Substitutions in a nanobody against a phage-related protein

The target is a phage-related protein from Pseudomonadota.

Target sequence: MPTNTLVVADVTVRQDSQGRFNLNDLHTAAGGLKKHQPSNWLRSEQAVDLIAELDIPGIPGVSRIRGRSGGTFVVKELVYAYAMWISPKFHLEVIRSYDRLATKGVAVHHTAAEDVLNDPLKYMGAILDQARELQVM

Starting nanobody (numbered sequentially, as is the target): EVQLVESGGGLVQAGGSLRLSCVASGIDVRKGETAWYRQPPGNERDWVATIFFSQLNYADSVKGRFTVSRDNAKNTLYLQMNSLEPEDTATYYCWDDGEDIWGQGTLVTVSS

Predicted complex (target, then binder):
Amino acid sequence: MPTNTLVVADVTVRQDSQGRFNLNDLHTAAGGLKKHQPSNWLRSEQAVDLIAELDIPGIPGVSRIRGRSGGTFVVKELVYAYAMWISPKFHLEVIRSYDRLATKGVAVHHTAAEDVLNDPLKYMGAILDQARELQVM
Amino acid sequence: EVQLVESGGGLVQAGGSLRLSCVASGIDVRKGETAWYRQPPGNERDWVATIFFSQLNYADSVKGRFTVSRDNAKNTLYLQMNSLEPEDTATYYCWDDGEDIWGQGTLVTVSS
Repeated sequence: MPTNTLVVADVTVRQDSQGRFNLNDLHTAAGGLKKHQPSNWLRSEQAVDLIAELDIPGIPGVSRIRGRSGGTFVVKELVYAYAMWISPKFHLEVIRSYDRLATKGVAVHHTAAEDVLNDPLKYMGAILDQARELQVM
Repeated sequence: EVQLVESGGGLVQAGGSLRLSCVASGIDVRKGETAWYRQPPGNERDWVATIFFSQLNYADSVKGRFTVSRDNAKNTLYLQMNSLEPEDTATYYCWDDGEDIWGQGTLVTVSS
């Protein structure tokens, strides 16, 4: 079973009672760059349209909780979309993984790029951590 | 060019109902968070209700009596207020998180 826990730089990103992930925790753990603020992404036409497409009755894809323990919590699909928005490396790997699957079928691949298909949250966390460490250098 | 205009306030008897409107210009009410706040006479503004994409939240004091909704085609927010109490007397404001702007407010007075 794929990991349903997101860890970046040894920080576990909080989840709410519905299993949605805290984007503010992810932003901070990924380096906290101002240009990557979750609110900037959520107001883009692309994010608004994606959220409208994935919403189902009774289960909002995006939830905001006010207060010290709060933040903006999103379903896993939006976690991937946000990560692609802040990390061109992760974005490209997702595109290539899809292209490989679409052109070669479901055949098993033995490269490091296959990790995005087998354990996507763990792979995403590793890429984001690597990008943050390079910035610090 | 960017504004929020509240309307629908007035004088109503306890137990009555009132519907407030907030028409947005230069802001897309689909994007981000918009909210209703109220300021009772001589007091600070208190949060009332929020709409954030498809998520709706209410202050405990208004749950079950107030309903927030959005009409995307009219770029308008609504606050339906039922079972009004004198403690609901306040100026009601519409707020947009993205632009951090407020409307001018609409006064609601609930008489006993």

All structures and binding outcomes here come from computation, and none from experiment.

Predicted affinity for G32P/F52I: a large decline from the starting design. No reliable binding pose emerges. Before substitution, G32 in CDR1 grazes target R43, while F52 in CDR2 lies against target V62, S63, R64 and T72. Proline restricts the backbone and isoleucine lacks a broad ring, so either could be responsible. The starting sequence remains the working design.

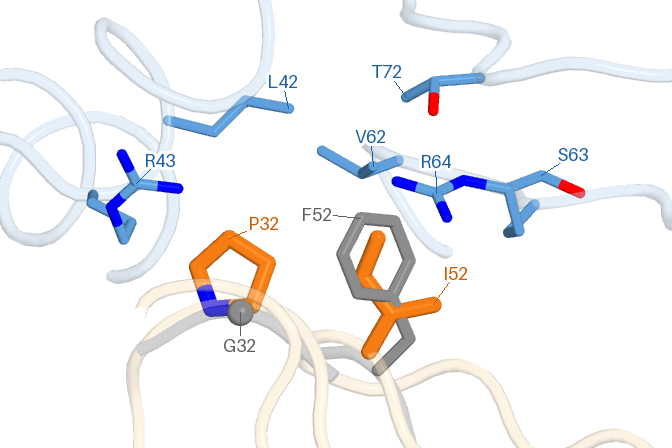
G32P/F52I near target R43 and V62 to R64, with old side chains gray, new ones orange and target residues blue. Dashes in these pictures mark polar contacts in a single prediction; the text goes by what most predictions agree on, which may be fewer bonds.

Against the target, the F52Q/D96W variant is predicted to perform far worse than the working design. Its placement is uncertain. Glutamine puts a polar group where the F52 ring covers the target's V62 to R64 strand, and tryptophan adds bulk in CDR3, where D96 only brushes target R43. Their effects cannot be separated, and neither is kept.

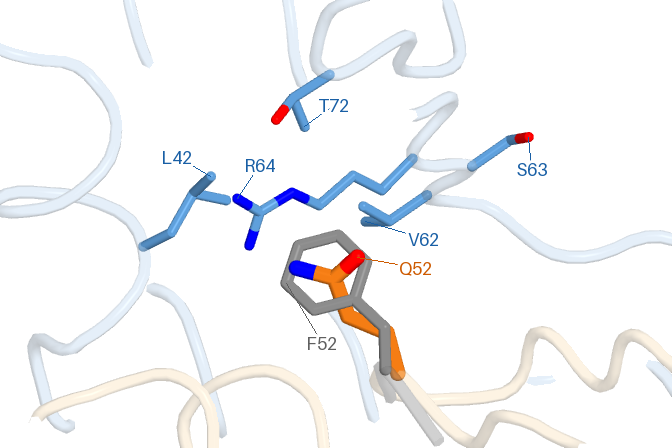
F52Q beside target V62, S63, R64 and T72.

The binder bearing E33W is expected to underperform the working design by a wide margin. In CDR1, E33 rests against target R64 and forms salt bridges with R64 and R66, whereas the variant finds no convincing pose. This lone substitution suggests that the arginines need an acidic partner here, or leave too little room for tryptophan. E33 stays.

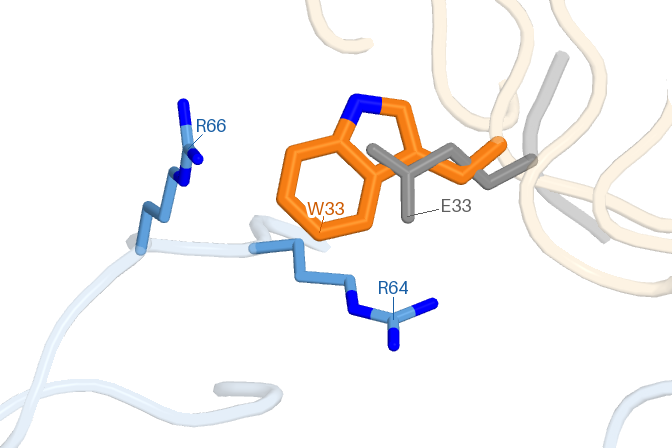
E33W with target R64 and R66.

Predicted affinity for T34F/E99D: essentially no departure from the working design. Neither position 34 in CDR1 nor position 99 in CDR3 touches the target steadily, before or after, which probably explains the tolerance. Elsewhere, binder K31 rearranges its hydrogen bonding with target R43, and binder F53 loses touch with target V48. The substitutions are not carried forward.

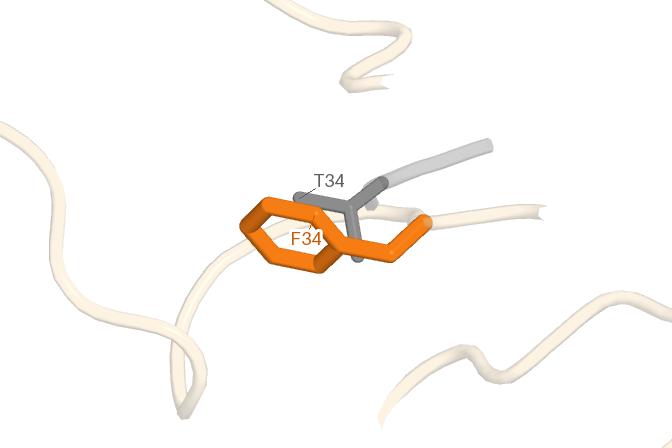
T34F, with no target residue close enough to draw.

Against the target, the W95D/D97Q variant is modelled as on par with the working design. In CDR3, W95 skims target R66 and D97 forms a salt bridge with target R64, but neither replacement holds a steady contact. Binder K31, E33 and F52 also shed contacts. The D97 bridge thus appears dispensable, perhaps because E33 still pairs with the same arginine. The working design is unchanged.

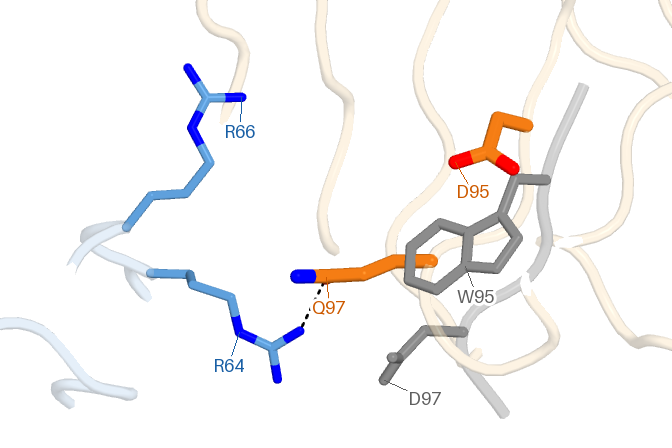
W95D/D97Q near target R64 and R66.

The binder bearing F53H is predicted to perform like the working design. F53, in CDR2, sits in a hydrophobic patch made of target L42, V48, I51 and V62. Histidine, a smaller and more polar ring, retains only I51, and binder K31 and F52 lose contacts too. The contacts do not explain why these losses cost so little. F53 is retained.

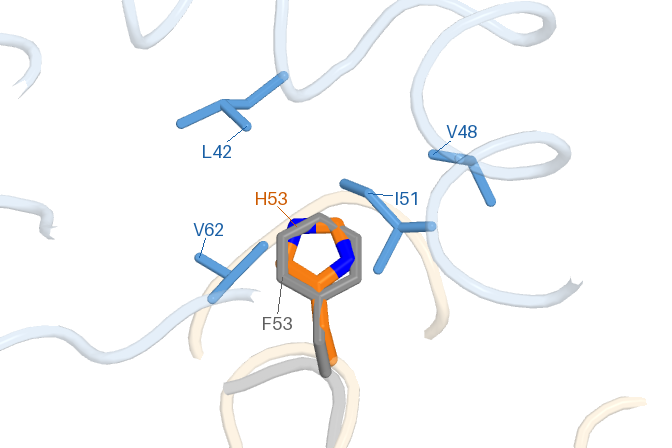
F53H among target L42, V48, I51 and V62.

Predicted affinity for Q55E: an improvement over the working design. In CDR2, Q55 lies along target S63 and R64, hydrogen bonding to S63 and the R64 backbone. Glutamate preserves these bonds and now rests against target P60 and S63. Binder S54 settles against target D55, binder K31 shifts its hydrogen bonding with target R43, and binder F53 leaves target V48. A negative charge may suit this arginine-bearing stretch, although no new salt bridge appears. The Q55E variant becomes the working design.

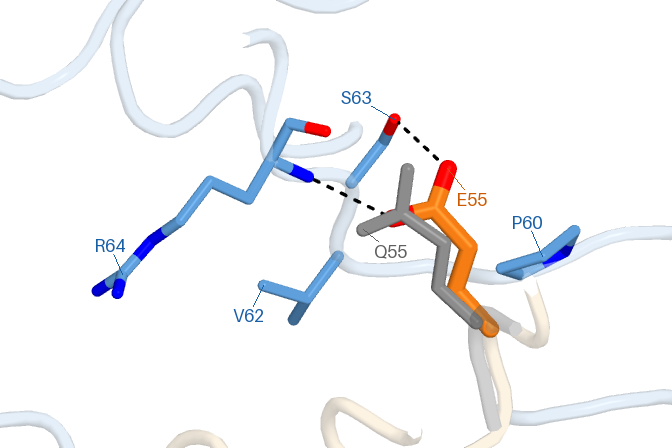
Q55E alongside target P60, V62, S63 and R64.

Against the target, the F53L variant is computed to perform much worse than the working design. F53 contacts target L42, I51 and V62, but with leucine no dependable pose is found. Since histidine is tolerated, albeit before Q55E, the patch seems to favor a flat aromatic ring over hydrophobicity alone. Leucine is dropped.

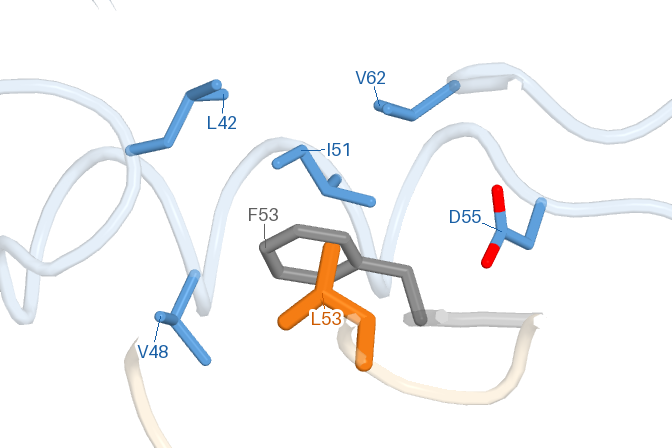
F53L facing target L42, V48, I51 and V62.

The binder bearing K31Q/E55Y is predicted to underperform the working design. In CDR1, glutamine keeps the contact and backbone hydrogen bond that K31 makes with target R43, but gives up target V48 and the salt bridge to target E45. Binder R30 loses its bridge to E45 as well. Tyrosine spreads over target P60 and V62 to R64 and retains the R64 backbone bond, but loses the bond to S63. Lost polar interactions may outweigh the wider packing, though neither substitution is isolated. Both are discarded.

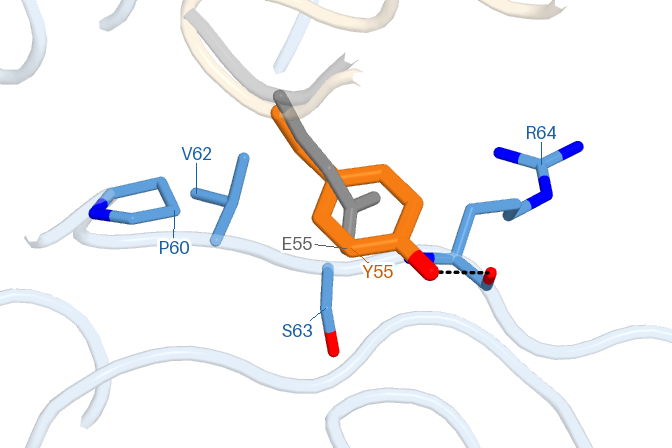
E55Y against target P60, V62, S63 and R64.

Predicted affinity for R30K/D97W: a steep decline from the working design. The complex cannot be modelled with confidence. Beforehand, R30 in CDR1 pairs with target E45 and touches V48, while binder D97 pairs with target R64. Glutamine is tolerated at 97 in the W95D/D97Q variant, so charge loss there is an unlikely sole cause. Tryptophan's bulk or lysine's different hydrogen-bonding geometry could matter. Neither is kept.

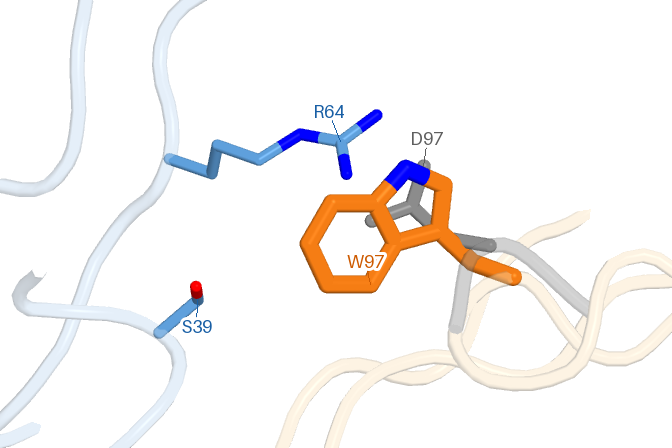
D97W near target S39 and R64.

Against the target, the F53I variant is expected to perform far worse than the working design. Replacing the ring that meets target L42, I51 and V62 leaves no credible pose. Isoleucine and leucine, both branched and aliphatic, fare alike, strengthening the inference that ring shape matters here. F53 stays.

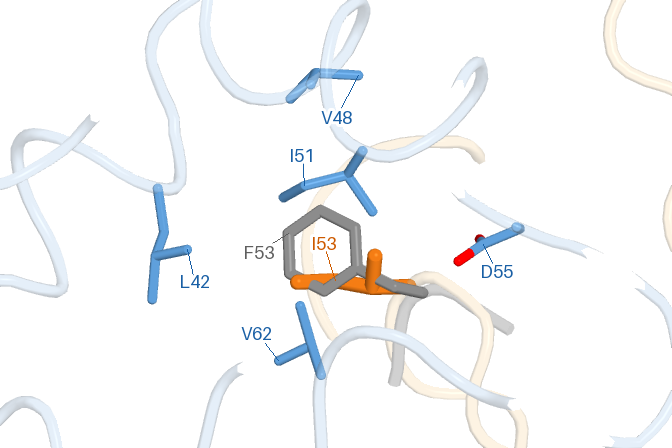
F53I facing target L42, V48, I51 and V62.

The binder bearing S54A/D97E is predicted to outperform the working design. In CDR2, alanine gives up the serine's hydrogen bond to target D55, but remains against that residue and adds target P60, a suitable neighbor for a methyl group. The longer E97 maintains the salt bridge with target R64, and binder R30 picks up a bridge to target D49. Credit cannot be divided between the substitutions, and both join Q55E in the working design.

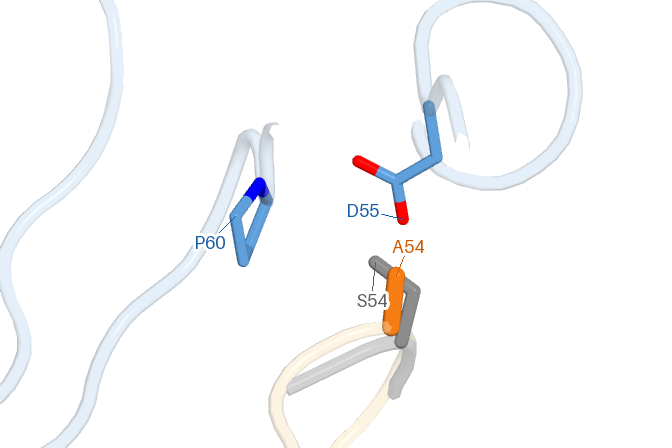
S54A beside target D55 and P60.

Predicted affinity for N57R/G98F: an improvement over the working design. N57 in CDR2 has no steady contact, whereas arginine reaches far enough to hydrogen bond with the backbone of target R64. In CDR3, G98 scarcely meets target R43, but phenylalanine lies against it, a common pairing of an aromatic ring with arginine. Binder E97 also gains a salt bridge to target R66. Any of these could contribute, and both substitutions enter the working design.

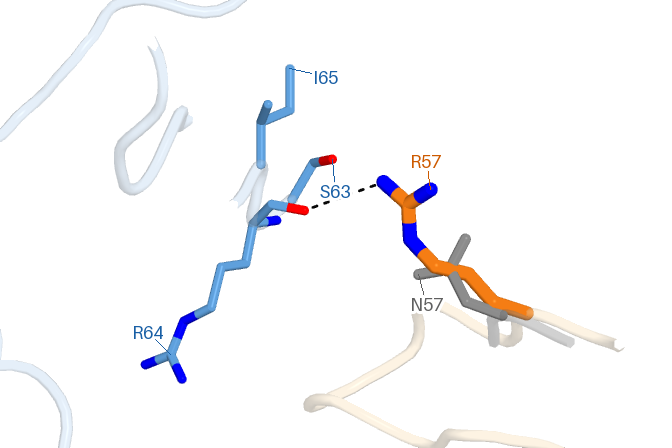
N57R next to target S63, R64 and I65.

Against the target, the F98W variant is predicted to perform on par with the working design. Tryptophan rests against target R43 as phenylalanine does, and its larger ring finds no additional partner. Either aromatic appears to serve, and F98 is retained.

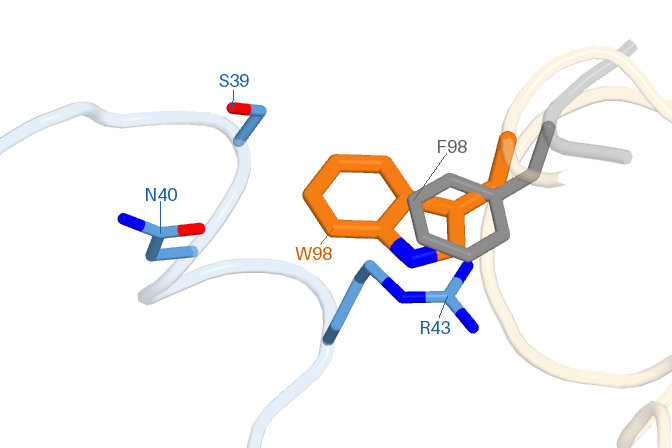
F98W near target S39, N40 and R43.

The binder bearing F52Q/A54K is computed to underperform the working design severely. No trustworthy pose remains. Glutamine removes the ring covering target V62, S63 and R64, while lysine puts a long, charged side chain where alanine fits against target D55 and P60. F52Q is shared with an earlier large decline, which casts suspicion on it without clearing A54K. Neither is adopted.

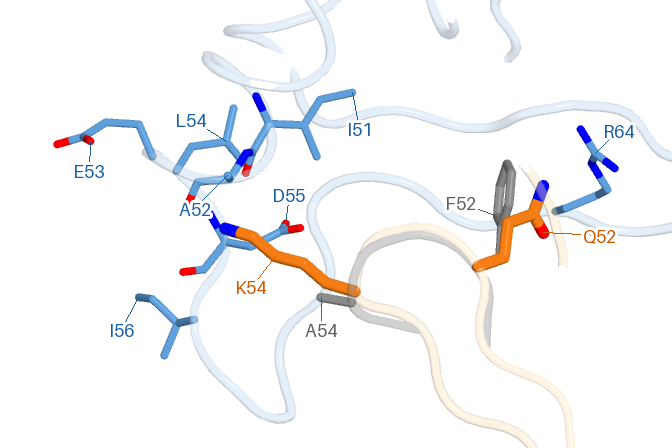
F52Q/A54K laid onto the earlier design's pose, near target I51 to I56 and R64.

The best design overall carries S54A/Q55E/N57R/D97E/G98F. It is predicted to bind far better than the starting nanobody, with moderate confidence in the modelled interface.

Final sequence: EVQLVESGGGLVQAGGSLRLSCVASGIDVRKGETAWYRQPPGNERDWVATIFFAELRYADSVKGRFTVSRDNAKNTLYLQMNSLEPEDTATYYCWDEFEDIWGQGTLVTVSS

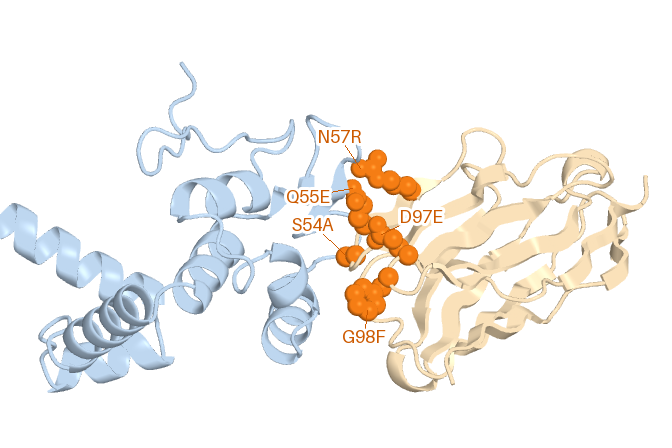
The final complex, with the target pale blue, the binder pale orange and side chains that differ from the start as orange spheres.

For this target, the predictions favor aromatic rings at the center of the interface: binder F53 against the L42, I51 and V62 patch, and binder F52 along the V62 to R64 strand. Leucine and isoleucine are to be avoided at 53, where histidine is tolerated. Every variant replacing F52 fares much worse, although each carries a second substitution.

Around these rings, the predictions favor matching charges. Binder E33 and E97 face target R64 and R66, with 33 apparently the more sensitive position, and binder R30 and K31 face the acidic helix bearing target E45 and D49. Tryptophan is disfavored at 33 and suspect at 97. At binder position 55, glutamate is preferred to glutamine for meeting target S63 and the R64 backbone. With support only from paired substitutions, the predictions also favor a small alanine at 54 beside target D55 and P60, an arginine at 57 reaching the target backbone, and an aromatic at 98 against target R43.